User: A glutamate sits on a strand of my target, beside a patch of valine and isoleucine. The target is a bacterial protein, possibly one domain, listed as uncultured bacterium extrachromosomal DNA RGI00060, and the binder is a nanobody.

Target: MENNSFNYEIVEHIGTLKQAGNITTELNIISFNGGEPKYDLRKWDKPANRMYKGISLSKEEIKTLKDLLNEIKL

Starting binder: QVQLQESGGGLVQPGGSLRLSCAASGSIISSKSMGWYRQAPGKQRELVAAITTKGSTNYADSVKGRFTISRDNAKNTVYLQMNSLKPEDTAVYYCTALDILDLDFYWGQGTQVTVSS

How do they meet?

Model: Numbering each chain sequentially, that glutamate is target Glu12. The binder's CDR1 and CDR2 meet its strand, framework residues touch the target's Asn33–Gly35 loop, and CDR3 reaches target Ile29, Pro37, Tyr39 and Lys59. All structures and binding effects here are model predictions, so experiments might disagree.

User: The starting binder is our reference. In CDR2, Thr53 grazes target Glu12 and Asn58 hydrogen-bonds to the target's Ile10 backbone. What's T53E+N58L likely to do to binding?

Model: Likely diminish it, and no reliable pose emerges. Leucine cannot make that side-chain hydrogen bond, and glutamate may repel Glu12, but their effects aren't separated.

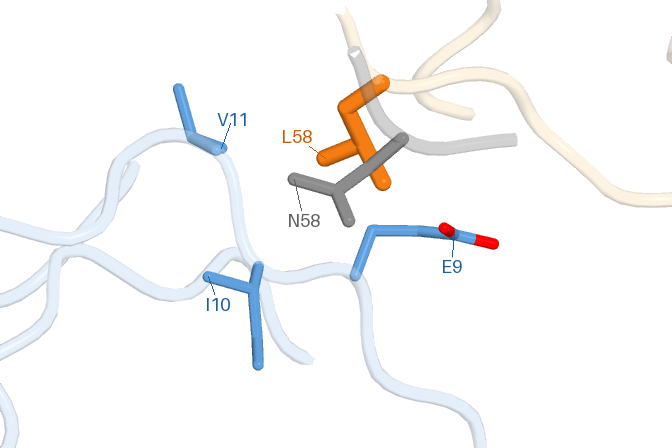
N58L near target Glu9, Ile10 and Val11, with the old side chain gray, the new one orange and target residues blue. Only one of the repeated predictions is pictured each time, with dashes for its possible hydrogen bonds; the discussion ignores those that don't recur across predictions.

User: Ser33 in CDR1 hydrogen-bonds to target Glu12, while Ala50 in CDR2 brushes target Val11. Will S33A+A50K+N58T let the binder engage the target more strongly?

Model: No, less strongly, by prediction. The binder's placement is uncertain; lysine may crowd Val11, or threonine may fall short of the backbone Asn58 reaches.

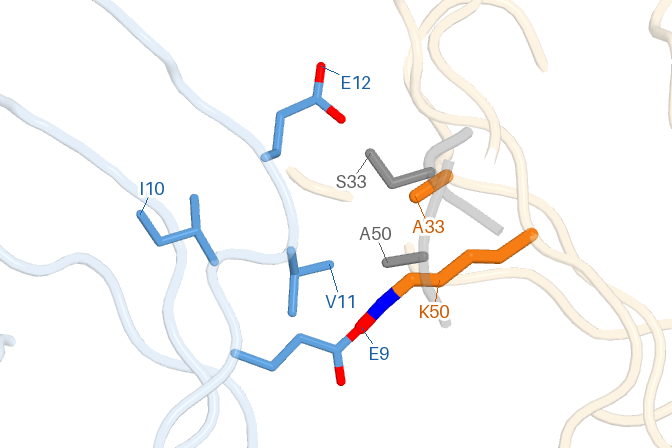
S33A+A50K beside the target strand from Glu9 to Glu12.

User: Leu98 in CDR3 rests against target Ile29 and Pro37. With S33A+L98V, is binding tightened or loosened?

Model: Greatly tightened, by the look of it, so this mutant becomes the reference. Ala33 trades the Glu12 hydrogen bond for contact with target Val11, which Val98 only skims. Binder Thr53 gains packing and a backbone hydrogen bond with Glu12, and binder Ile100 reaches target Ile14. Together, the smaller side chains may let the surfaces settle closer.

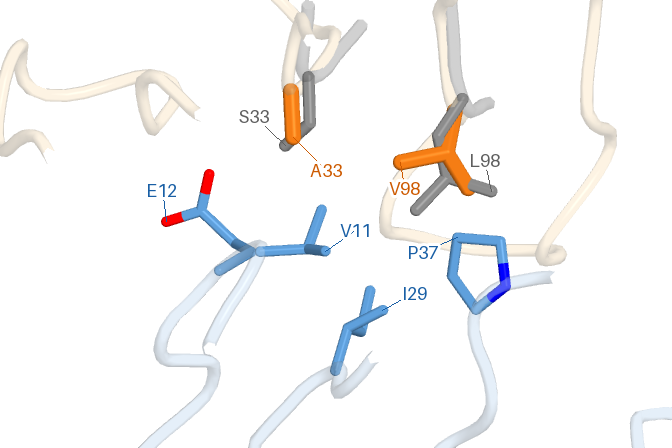
S33A+L98V with target Val11, Glu12, Ile29 and Pro37.

User: Binder Asn58 bonds to target Ile10, neighboring Tyr59 grazes target Glu9, and the backbone of CDR3's Asp102 bonds to target Lys59. Would N58K+Y59F+D102E hurt how this binder sticks?

Model: Yes, it's predicted to hurt badly. With no dependable pose, contacts can't explain why, though lysine may fit poorly against the Ile10 backbone.

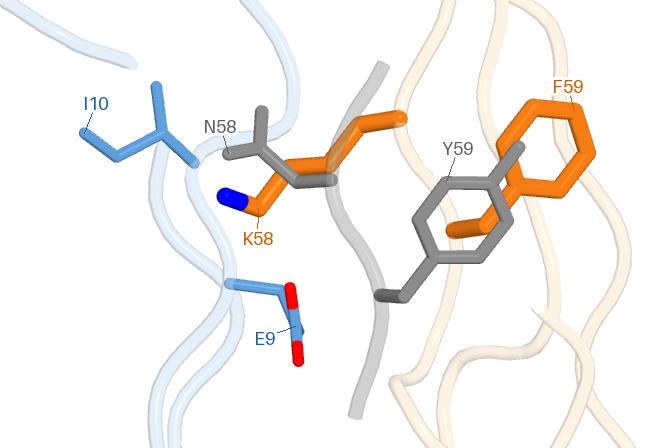
N58K+Y59F near target Glu9 and Ile10.

User: Thr52 in CDR2 lies against target Glu12, and in CDR3 the Leu101 and Asp102 backbones bond to target Tyr39 and Lys59. What's T52S+L101K+D102N likely to do?

Model: Likely enhance binding, making this the new reference. Those contacts persist, and binder Ala50 settles onto target Val11. A smaller residue at 52 may ease the fit, or added positive charge may suit this glutamate-rich site.

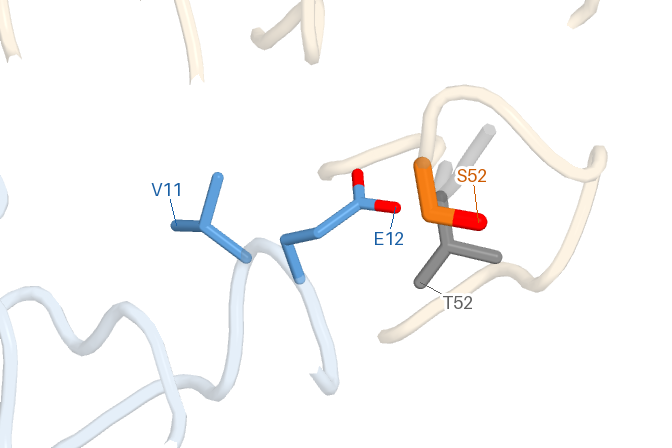
T52S beside target Val11 and Glu12.

User: Ile100 in CDR3 touches target Glu12 and Ile29, and its backbone bonds to target Tyr39. Will I100Y make the binder engage more strongly?

Model: No, far less strongly in the prediction. Tyrosine keeps those contacts and also touches target Ile14, so the contacts don't explain the loss. Its ring may be too bulky here.

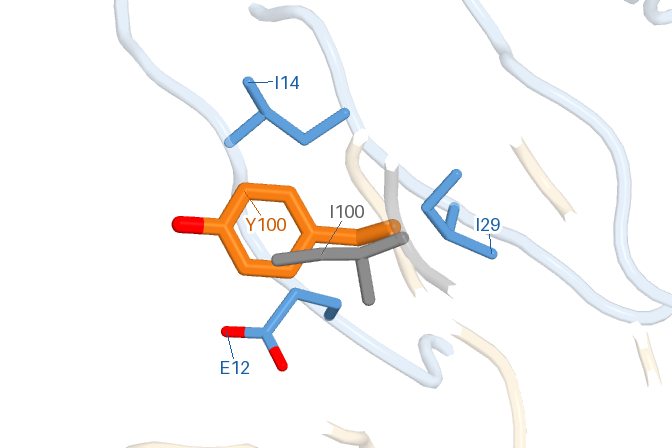
I100Y among target Glu12, Ile14 and Ile29.

User: Binder Thr53 bonds to target Glu12, Asn102 bonds to target Lys59, and CDR3's Phe105 covers target Glu36 and Pro37. With T53Q+N102F+F105I, is binding tightened or loosened?

Model: Sharply loosened, by the look of it, with no trustworthy pose. Losing threonine's hydrogen-bond geometry or the ring over proline could each contribute.

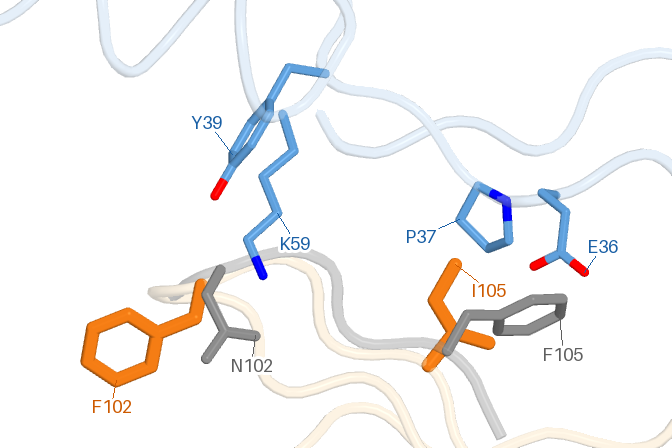
N102F+F105I with target Glu36, Pro37, Tyr39 and Lys59.

User: Would F105H alone, changing that ring over target Glu36 and Pro37, hurt binding?

Model: Yes, it's predicted to hurt a lot. Histidine keeps Pro37 but loses Glu36, and binder Ala50 leaves target Val11, although the binder's Asn102 backbone gains a bond to target Tyr39. This target loop seems to prefer a larger, less polar ring.

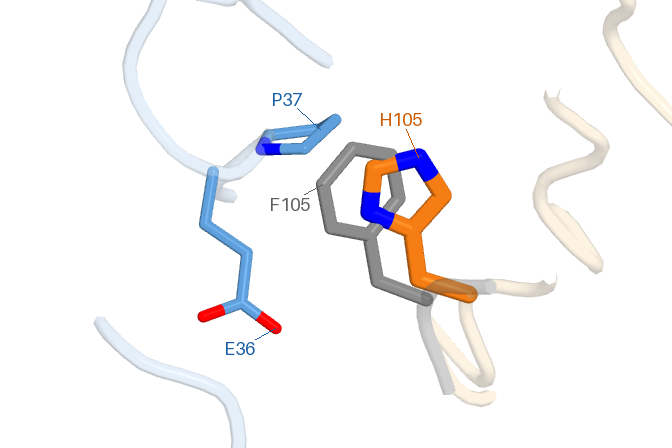
F105H against target Glu36 and Pro37.

User: Ile51 in CDR2 hardly reaches target Val11. What's I51M likely to do to binding?

Model: Likely diminish it. Methionine is just as peripheral, and binder Leu103 gains target Pro37, but binder Ala33 and Ala50 both lose Val11. Isoleucine may support the shape of this binder face.

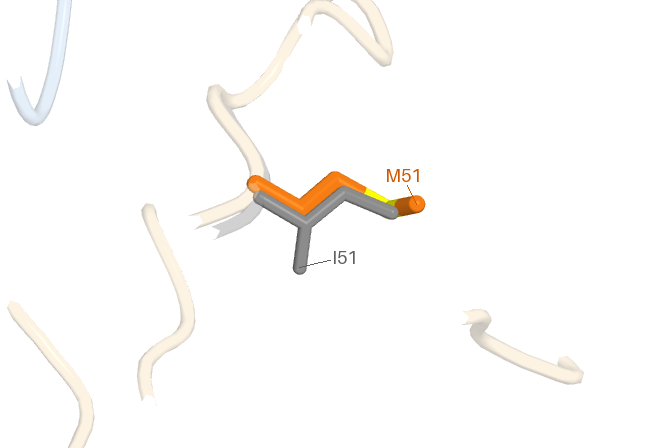
I51M, with no target residue near enough to draw.

User: Binder Ser52 sits against target Glu12. Will S52N let the binder engage more strongly?

Model: No, it's expected to engage much less strongly. No convincing pose forms, perhaps because the amide needs more room than serine or threonine.

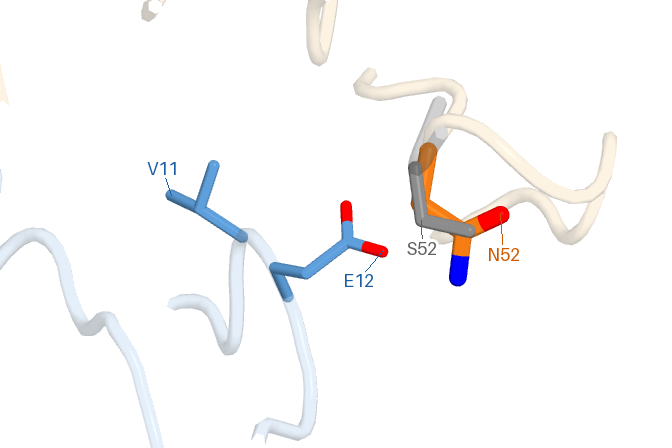
S52N near target Val11 and Glu12.

User: With S52K, putting a positive charge at that same Glu12 contact, is binding tightened or loosened?

Model: Greatly loosened, the prediction suggests, again without a settled pose. Lysine could in principle pair with glutamate, but size appears to matter more here.

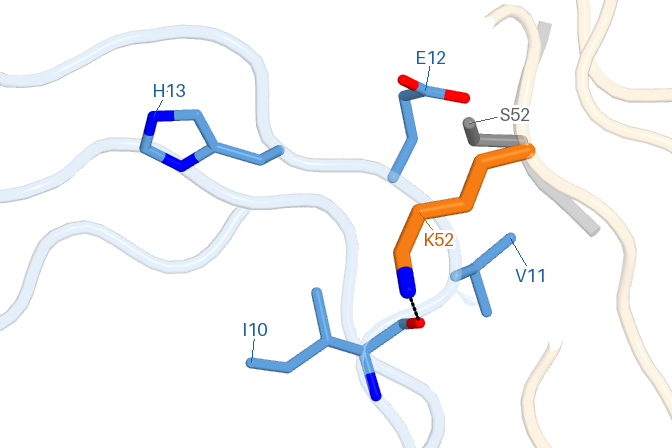
S52K beside target Ile10, Val11, Glu12 and His13.

User: Binder Thr53 nestles against target Glu12, hydrogen-bonding through both backbone and side chain. Would T53Y hurt how it sticks?

Model: Yes, it's predicted to hurt severely. Tyrosine retains the packing and backbone bond but loses the side-chain bond, while binder Ala33 and Ala50 lose target Val11. Threonine probably holds its hydroxyl at a more suitable distance.

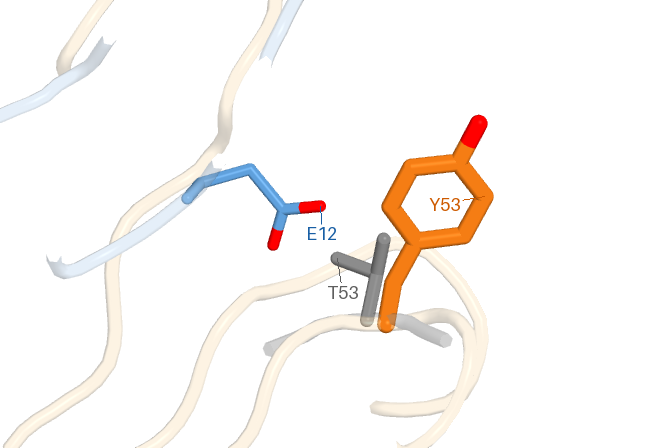
T53Y next to target Glu12.

User: Binder Asn58 still bonds to the target's Ile10 backbone. What's N58D likely to do to binding?

Model: Likely enhance it, and this mutant becomes the reference. Aspartate keeps that bond and adds contact with target Glu9, though binder Tyr37 loses its bond to target Ser31. A carboxylate may accept the backbone hydrogen bond better, despite the nearby negative charge.

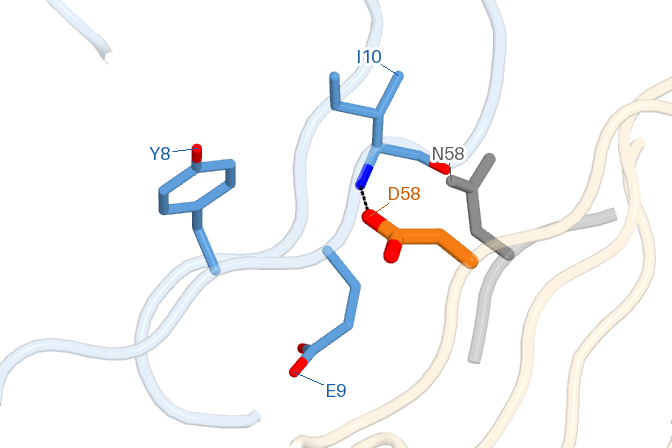
N58D alongside target Tyr8, Glu9 and Ile10.

User: Besides those Asp58 contacts, the binder's Lys101 backbone bonds to target Tyr39, and Asn102's to target Tyr39 and Lys59. Will D58N+K101S+N102D strengthen engagement?

Model: No, it's expected to weaken it. Asn58 loses target Glu9 and Asp102 only brushes its partners, while Ser101 keeps its bond. Hydrogen bonds gained from binder Tyr37 and Ala60 to target Ser31 and Glu9 apparently don't compensate.

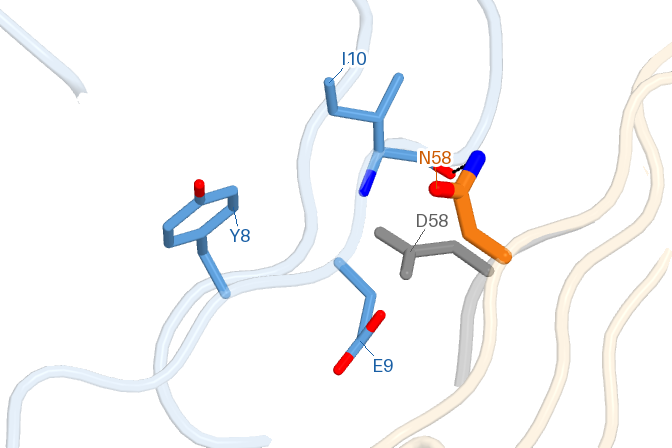
D58N alongside target Tyr8, Glu9 and Ile10.

User: Binder Thr53 and Asp58 hold the target's Glu9–Glu12 stretch, and Ile100 spans target Glu12 and Ile29. With T53D+D58N+I100L, is binding tightened or loosened?

Model: Much loosened, by the look of it, and the pose is unresolved. Aspartate at 53 may repel Glu12, and D58N undoes a predicted gain; leucine's share is unknown.

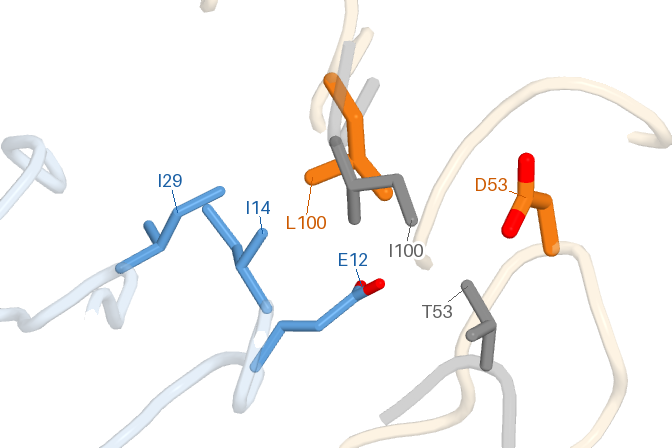
T53D+I100L with target Glu12, Ile14 and Ile29.

User: In the reference, binder Val98 leans on target Pro37. Would V98A hurt binding?

Model: Yes, it's predicted to hurt greatly. Alanine makes no lasting target contact, so it is probably too short to fill this space.

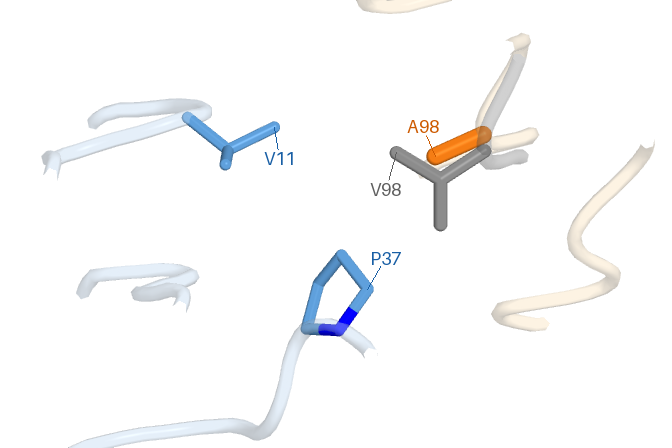
V98A near target Val11 and Pro37.

User: Binder Thr53 bonds to target Glu12. In CDR3, Leu103 contacts target Ile29, Lys38, Tyr39 and Lys59, and Asp104 forms a salt bridge with that Lys59. What's T53S+L103F+D104L likely to do?

Model: Likely diminish binding sharply, leaving no credible pose. Leucine cannot form the salt bridge, and phenylalanine may crowd its neighbors, but no substitution can be singled out.

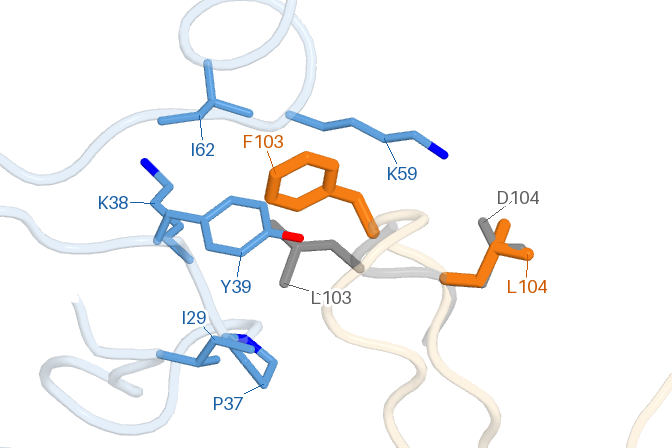
L103F+D104L, laid onto the reference's pose, near target Ile29, Lys38, Tyr39 and Lys59.

User: Which design comes out best, and what does this target want?

Model: The best carries S33A+T52S+N58D+L98V+L101K+D102N. It is predicted to bind far better than the start, with moderate confidence in its interface.

Its sequence: QVQLQESGGGLVQPGGSLRLSCAASGSIISSKAMGWYRQAPGKQRELVAAISTKGSTDYADSVKGRFTISRDNAKNTVYLQMNSLKPEDTAVYYCTAVDIKNLDFYWGQGTQVTVSS

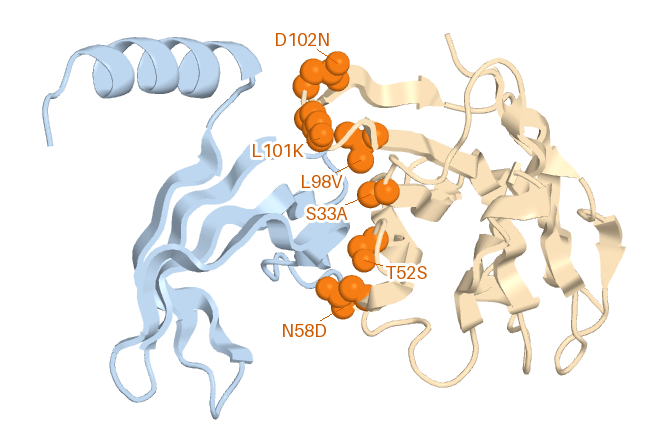
The whole final complex, with the target pale blue, the binder pale orange and side chains changed from the start as orange spheres.

Along the target's Glu9–Glu12 stretch, the predictions favor compact binder residues: alanines at 33 and 50 against target Val11, Ser52 and the Thr53 hydroxyl at target Glu12, and Asp58 at the target's Ile10 backbone, with binder Ile51 retained.

In CDR3, they favor medium-sized aliphatic side chains at 98, 100 and 103 around target Ile29 and Pro37, Phe105 over target Glu36 and Pro37, and Asp104 paired with target Lys59. Binder Lys101 and Asn102 supply backbone hydrogen bonds. The preferences at binder positions 33, 50 and 101–104 are less certain, since they rest on combined substitutions.

They argue against bulky binder residues at 52, 53 or 100, a polar ring at 105, and trimming 98 until it no longer reaches the target.